# Nanobody substitutions at an oxidoreductase surface

The target was a PPOX class F420-dependent oxidoreductase from Chloroflexota.

Target sequence: MPLPLPEAARALLNKPAAHALVVTTNKDGSPHATLVWVEERDGAVTFNTATGRRKWFNMRRNPHILVSVQDPDAPRTYAVFEGDAVMSEEGANDQINRLSKKYTGRESYGGFNDRERRVSVRLDLSRITGMGPWIVK

Starting nanobody, numbered sequentially rather than by an antibody scheme: QVQLVESGGGLVQAGGSLRLSCAASGSIDSVNYMGWYRQAPGKERELVAAINRSSDTTYYADSVKGRFTISRDNAKNTVYLQMNSLKPEDTAVYYCAAINALIPKRYWGQGTQVTVSS

In silico complex, binder last:
Amino acid sequence: MPLPLPEAARALLNKPAAHALVVTTNKDGSPHATLVWVEERDGAVTFNTATGRRKWFNMRRNPHILVSVQDPDAPRTYAVFEGDAVMSEEGANDQINRLSKKYTGRESYGGFNDRERRVSVRLDLSRITGMGPWIVK
Amino acid sequence: QVQLVESGGGLVQAGGSLRLSCAASGSIDSVNYMGWYRQAPGKERELVAAINRSSDTTYYADSVKGRFTISRDNAKNTVYLQMNSLKPEDTAVYYCAAINALIPKRYWGQGTQVTVSS
Repeated sequence: MPLPLPEAARALLNKPAAHALVVTTNKDGSPHATLVWVEERDGAVTFNTATGRRKWFNMRRNPHILVSVQDPDAPRTYAVFEGDAVMSEEGANDQINRLSKKYTGRESYGGFNDRERRVSVRLDLSRITGMGPWIVK
Repeated sequence: QVQLVESGGGLVQAGGSLRLSCAASGSIDSVNYMGWYRQAPGKERELVAAINRSSDTTYYADSVKGRFTISRDNAKNTVYLQMNSLKPEDTAVYYCAAINALIPKRYWGQGTQVTVSS
């Protein structure tokens, strides 16, 4: 069963300026890191990507990922969320619009196109590391 | 440039209430949140509450949930922080902030002292 998010981690994820670095594994085993918008939703770390992106292929092959979030108000404080990515196209357009509002203020995401479909990613959390109040026993 | 003018700080007894106001002016198109940080003596500045300028989205620090309410009046480019059930640990300088969440960048007011006596 996934670990629940501590309340402090939920607060971090919901900060207006919090960004996530998502680390996935390439086919050759090397790491791939990208910066994404992030939110807490229904007690989980979530973010959005699209079909055809490197991280999308990587997570299809190996869903075990890291999602790292530095506290934008305390630079030495950060959380690393580790777990298995659960991808879904259902609700992904609604999610990227919500993230667009959070980070840009625009009601609609400006990057929709016909070559890709949006993908929502929820993390089935297995471990939290880092430095901050989300580190419990 | 973004200018922020705070008001409403002061001394209050524990259990009391205060309302902070912050009026924004200048080039505010680049900011998508307004909110309040606080800094207590010997502590780092922490985000207390923030409100999105165009939606219902709010943020509250855990320590103030249920006691503080942020609201806005877009016609006046003003945000308010209603602080109820105040505790001595809420004592701090409160800074209004305008936030661009994307770049990120913050603009700061001069701060207003809130002191909660026991």

Every structure and binding outcome here is a prediction, with no experimental measurement behind it.

## CDR2 and CDR3

Step 1 made S54G and T57L, and the modelled complex seemed more tightly bound. Binder position 54 gave up a hydrogen bond to the backbone of target Gly105, while Leu57 packed against target Lys102, where threonine had made no lasting contact. Lysine's hydrocarbon stem can suit a nonpolar partner, which may explain the gain, though neither substitution was tested alone. This variant became the template, the design on which further substitutions were made.

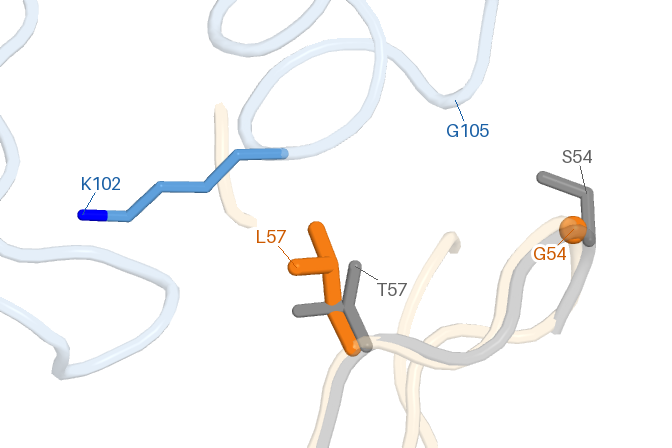
S54G and T57L near target Lys102 and Gly105, with old side chains gray, new ones orange and target residues blue. Here and below, any dashes link polar atoms that lie close in one sampled model; the text counts only contacts that most of the models share.

Step 2 made P104N and R106E, and predicted affinity was far lower than the template's. No reliable binding arrangement emerged. In the template, binder Pro104 rested on target Ala17, and binder Arg106 formed a salt bridge with target Asp73 and a hydrogen bond to the backbone of Pro72. Glutamate would plausibly repel Asp73, and asparagine would make a poorer nonpolar partner for Ala17.

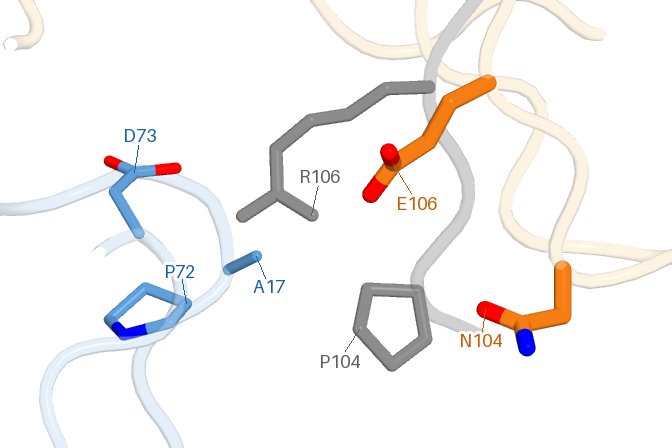
P104N and R106E, laid onto the template's pose, near target Ala17, Pro72 and Asp73.

In step 3, A50V and L102M were expected to lower affinity sharply. Binder Val50 packed on target Pro16, which alanine had only grazed. Binder Met102 kept leucine's contacts with target Trp37 and Thr104 and its backbone hydrogen bond to Tyr103, but no longer packed on Tyr103. These modest shifts did not explain so large a loss.

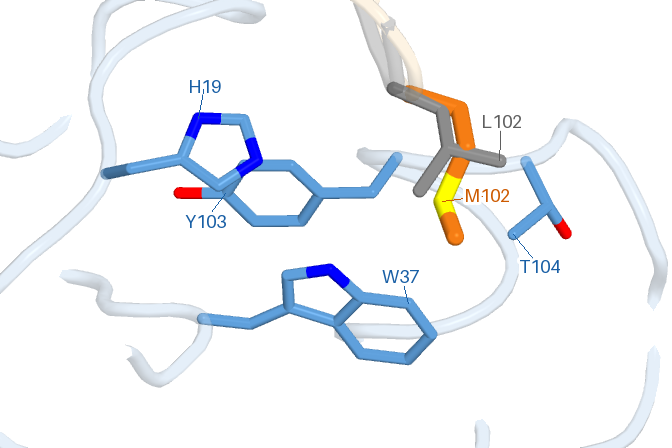
L102M among target His19, Trp37, Tyr103 and Thr104.

The predicted outcome of step 4, G54R with R106V, was a large loss of binding. Binder Arg54 reached target Gly105 and binder Ser55 settled against target Lys101, but Val106 lost arginine's links to target Pro72 and Asp73. A short nonpolar side chain can form neither interaction, which made position 106 the likelier cause.

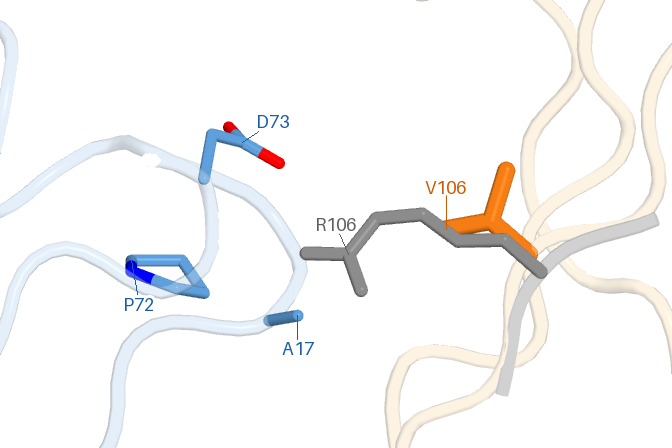
R106V near target Ala17, Pro72 and Asp73.

Step 5 combined A101S, I103L and P104V, which the prediction rated favorable. Binder Ser101 hydrogen-bonded to the backbone of target Pro16, where alanine had only packed. Val104 kept proline's contact with target Ala17, and binder position 103 stayed off the target. Binder Leu47 and Ile99 also closed on Pro16, although binder Leu102 stopped packing on target Tyr103 and Thr104. A closer fit around Pro16 may have supplied the benefit. All three substitutions entered the template.

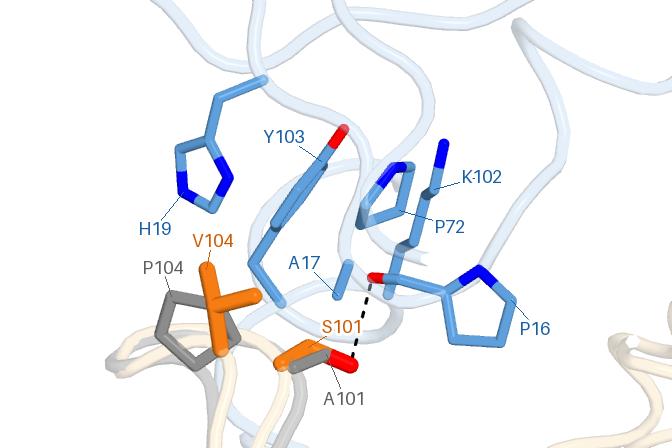
A101S and P104V among target Pro16, Ala17, His19, Pro72, Lys102 and Tyr103.

## The surface around target Pro16, Lys101 and Lys102

With I28L, Y33W and K105Q in step 6, the modelled complex seemed about as tightly bound. Binder positions 28 and 105 made no lasting target contact before or after. Trp33 packed on target Pro16 and Lys102, as tyrosine had, and added a hydrogen bond to the Lys102 backbone, while binder Ile99 left Pro16. One aromatic ring apparently served as well as the other, and the template was kept.

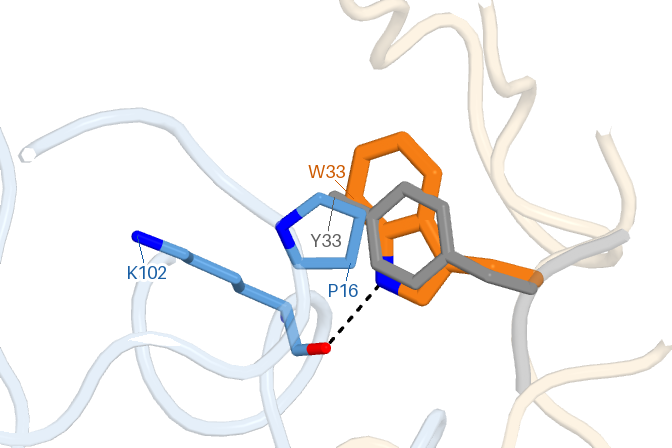
Y33W beside target Pro16 and Lys102.

Step 7 made N32D, N52R and S101H, and computed affinity fell far below the template's. The variant could not be placed with confidence. Binder Asn32, Asn52 and Ser101 had hydrogen-bonded to the backbone of target Lys102, Lys101 and Pro16, respectively. Aspartate lacks asparagine's side-chain donor, and arginine and histidine may have been too bulky so near the target backbone.

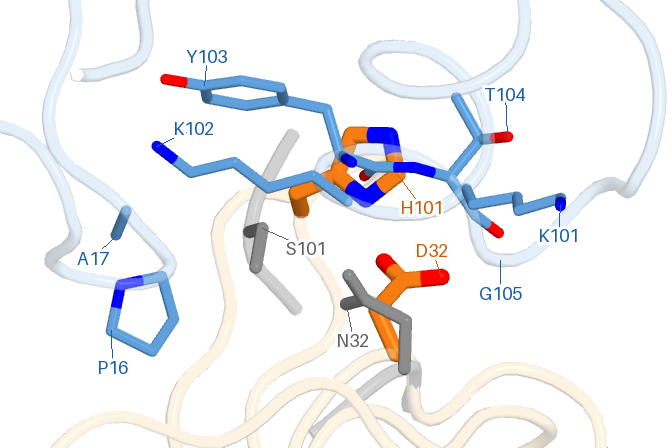
S101H and N32D, laid onto the template's pose, near target Pro16, Ala17 and Lys101 through Gly105.

In step 8, D29S and Y33W were expected to leave affinity essentially intact. Binder position 29 remained clear of the target. Trp33 again covered target Pro16 and bonded to the Lys102 backbone, this time without tyrosine's packing on Lys102. An added hydrogen bond evidently did not guarantee a better prediction, and neither substitution was carried forward.

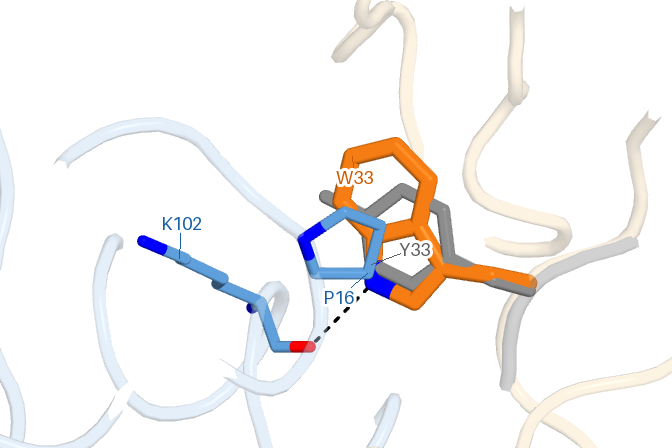
Y33W with target Pro16 and Lys102.

The computed outcome of step 9, N52M with S101K, was a severe loss of binding. No dependable pose was found. Methionine could not reproduce the hydrogen bond from binder Asn52 to the target's Lys101 backbone, and lysine replaced the binder's small Ser101 with a long cation near target lysines. As in step 7, both positions grew together, so their effects could not be separated.

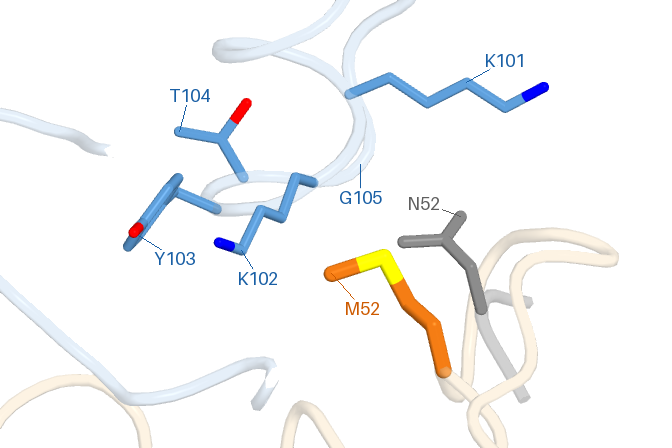
N52M near target Lys101 through Gly105.

Step 10 paired Y33N with S55Y and was predicted to be unfavorable. Binder Tyr55 packed on target Lys101, Gly105 and Glu107 and bonded to the Glu107 backbone, whereas serine had only brushed Lys101. Binder Asn33 still touched target Pro16 but traded packing on Lys102 for a backbone hydrogen bond, and binder Ala50 met Pro16 as Ile99 withdrew. Losing the ring at 33 may have outweighed the new contacts, or bulk at 55 may itself have been costly.

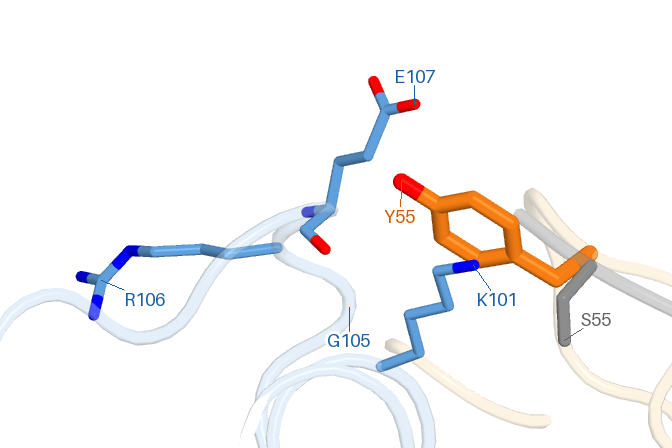
S55Y near target Lys101, Gly105, Arg106 and Glu107.

With Y33I, L57E and I99M in step 11, the complex seemed far more loosely bound, and its predicted arrangement was uncertain. In the template, binder Tyr33 and Ile99 packed on target Pro16, and Tyr33 and Leu57 on target Lys102. Glutamate might have been expected to suit a lysine, but any attraction apparently failed to offset the altered packing.

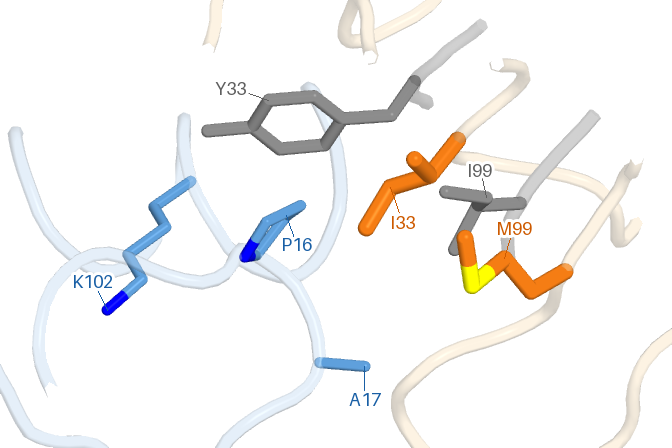
Y33I and I99M near target Pro16, Ala17 and Lys102.

Step 12 made Y33V and Y59F, and predicted affinity was lower than the template's. Binder Val33 touched target Pro16 but no longer reached Lys102, and binder Ile99 lost Pro16. Binder Phe59 retained target Ala11, Lys15 and Pro16 but, lacking tyrosine's hydroxyl, lost Asn14. Either reduction in coverage could have been responsible.

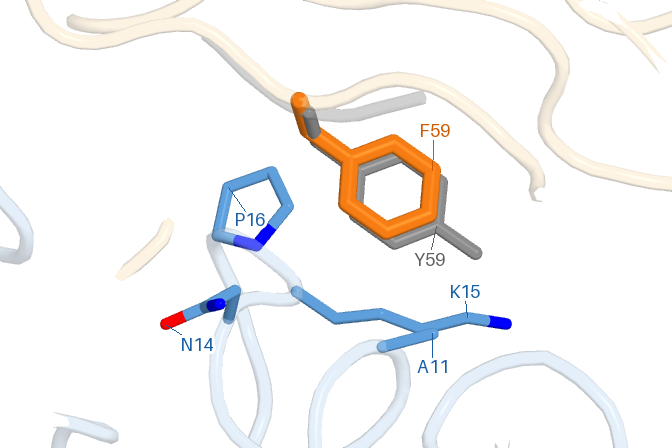
Y59F along target Ala11, Asn14, Lys15 and Pro16.

In step 13, Y33W and S55G were expected to raise affinity. Binder Trp33 again packed on target Pro16 and bonded to the Lys102 backbone. Gly55 made no lasting contact, but its neighbors engaged target Lys101, Asp56 through a salt bridge and Leu57 through packing, while binder Asn52 lost its hydrogen bond there. Binder Ser101 packed on Pro16 as Leu47 and Ile99 let go. Since Y33W had appeared in two neutral steps, glycine's flexibility probably helped CDR2 settle, perhaps in concert with the tryptophan. Both substitutions joined the template.

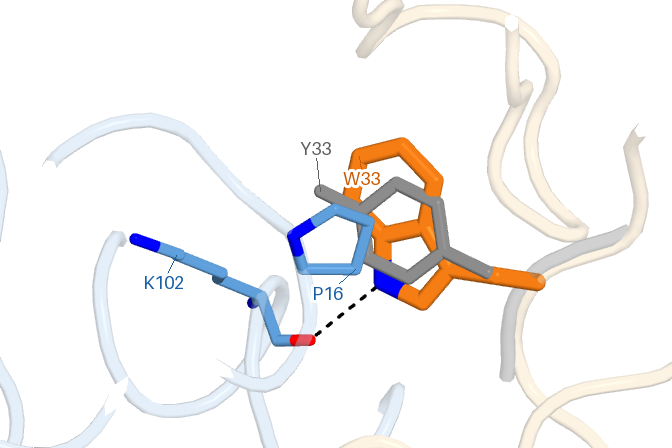
Y33W next to target Pro16 and Lys102.

## Target Asp73 and the aromatic contact at Pro16

The predicted outcome of step 14, D29S, K105Q and R106Y, was no real change in binding. Binder positions 29 and 105 again stayed off the target. Binder Tyr106 gave up arginine's salt bridge and its bond to target Pro72, but hydrogen-bonded to target Asp73. Taken with the glutamate and valine variants, this suggested that a donor reaching Asp73 mattered more than positive charge. The template was unchanged.

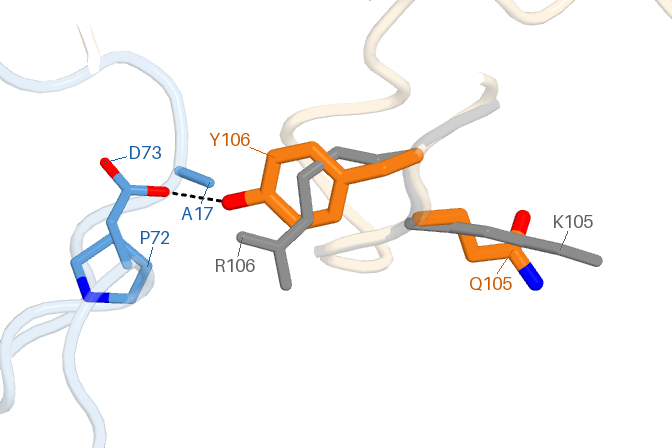
R106Y and K105Q near target Ala17, Pro72 and Asp73.

Step 15 made W33K and L57I and was computed to be strongly unfavorable. No trustworthy complex was obtained. Lysine removed the binder's ring from target Pro16 and would have brought positive charge near target Lys15 and Lys102. Isoleucine, which branches closer to the backbone, may also have disturbed the packing of binder Leu57 on target Lys101 and Lys102.

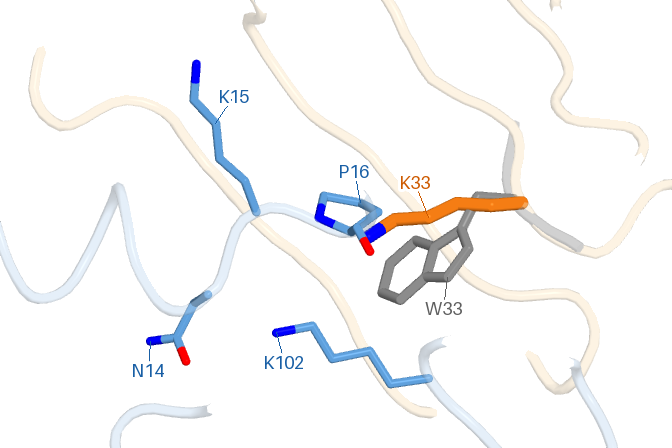
W33K, laid onto the template's pose, near target Asn14, Lys15, Pro16 and Lys102.

## The whole interface

The best design came from step 13 and carried Y33W, S54G, S55G, T57L, A101S, I103L and P104V. It was predicted to bind far better than the starting nanobody, with a confidently modelled interface.

Final sequence: QVQLVESGGGLVQAGGSLRLSCAASGSIDSVNWMGWYRQAPGKERELVAAINRGGDLTYYADSVKGRFTISRDNAKNTVYLQMNSLKPEDTAVYYCAAINSLLVKRYWGQGTQVTVSS

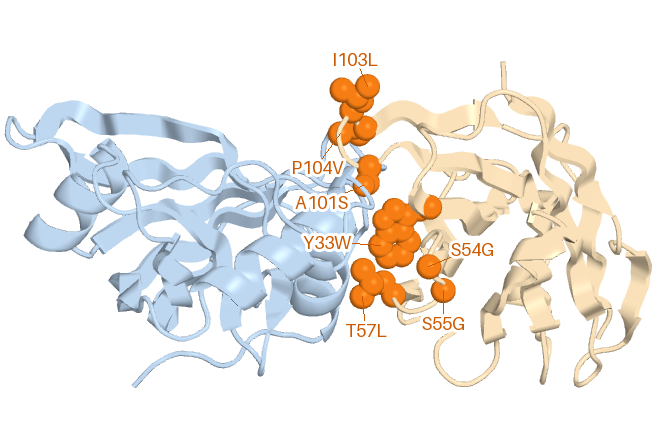
The final complex, with the target pale blue, the binder pale orange and side chains that differ from the start as orange spheres.

Because substitutions always came in groups, preferences at single positions remained inferences. Around target Pro16 and Ala17, the predictions favored an aromatic ring at binder position 33, a small serine at 101 and a compact nonpolar residue at 104, with Tyr59 covering target Ala11, Asn14, Lys15 and Pro16.

At target Lys101 and Lys102, they favored binder Leu57 for packing and Asp56 for a salt bridge, preceded by glycines at 54 and 55. Binder Asn32, Trp33, Ser101 and Leu102 hydrogen-bonded to the backbone of target Lys102 or Tyr103, and Leu102 also packed on target Trp37. Target Asp73 was best served by hydrogen-bond donors: binder Tyr37 together with arginine or tyrosine at 106.

The predictions argued against a nonaromatic residue at binder position 33, glutamate or valine at 106, larger side chains at 52 and 101 together, and the pairing of Val50 with Met102.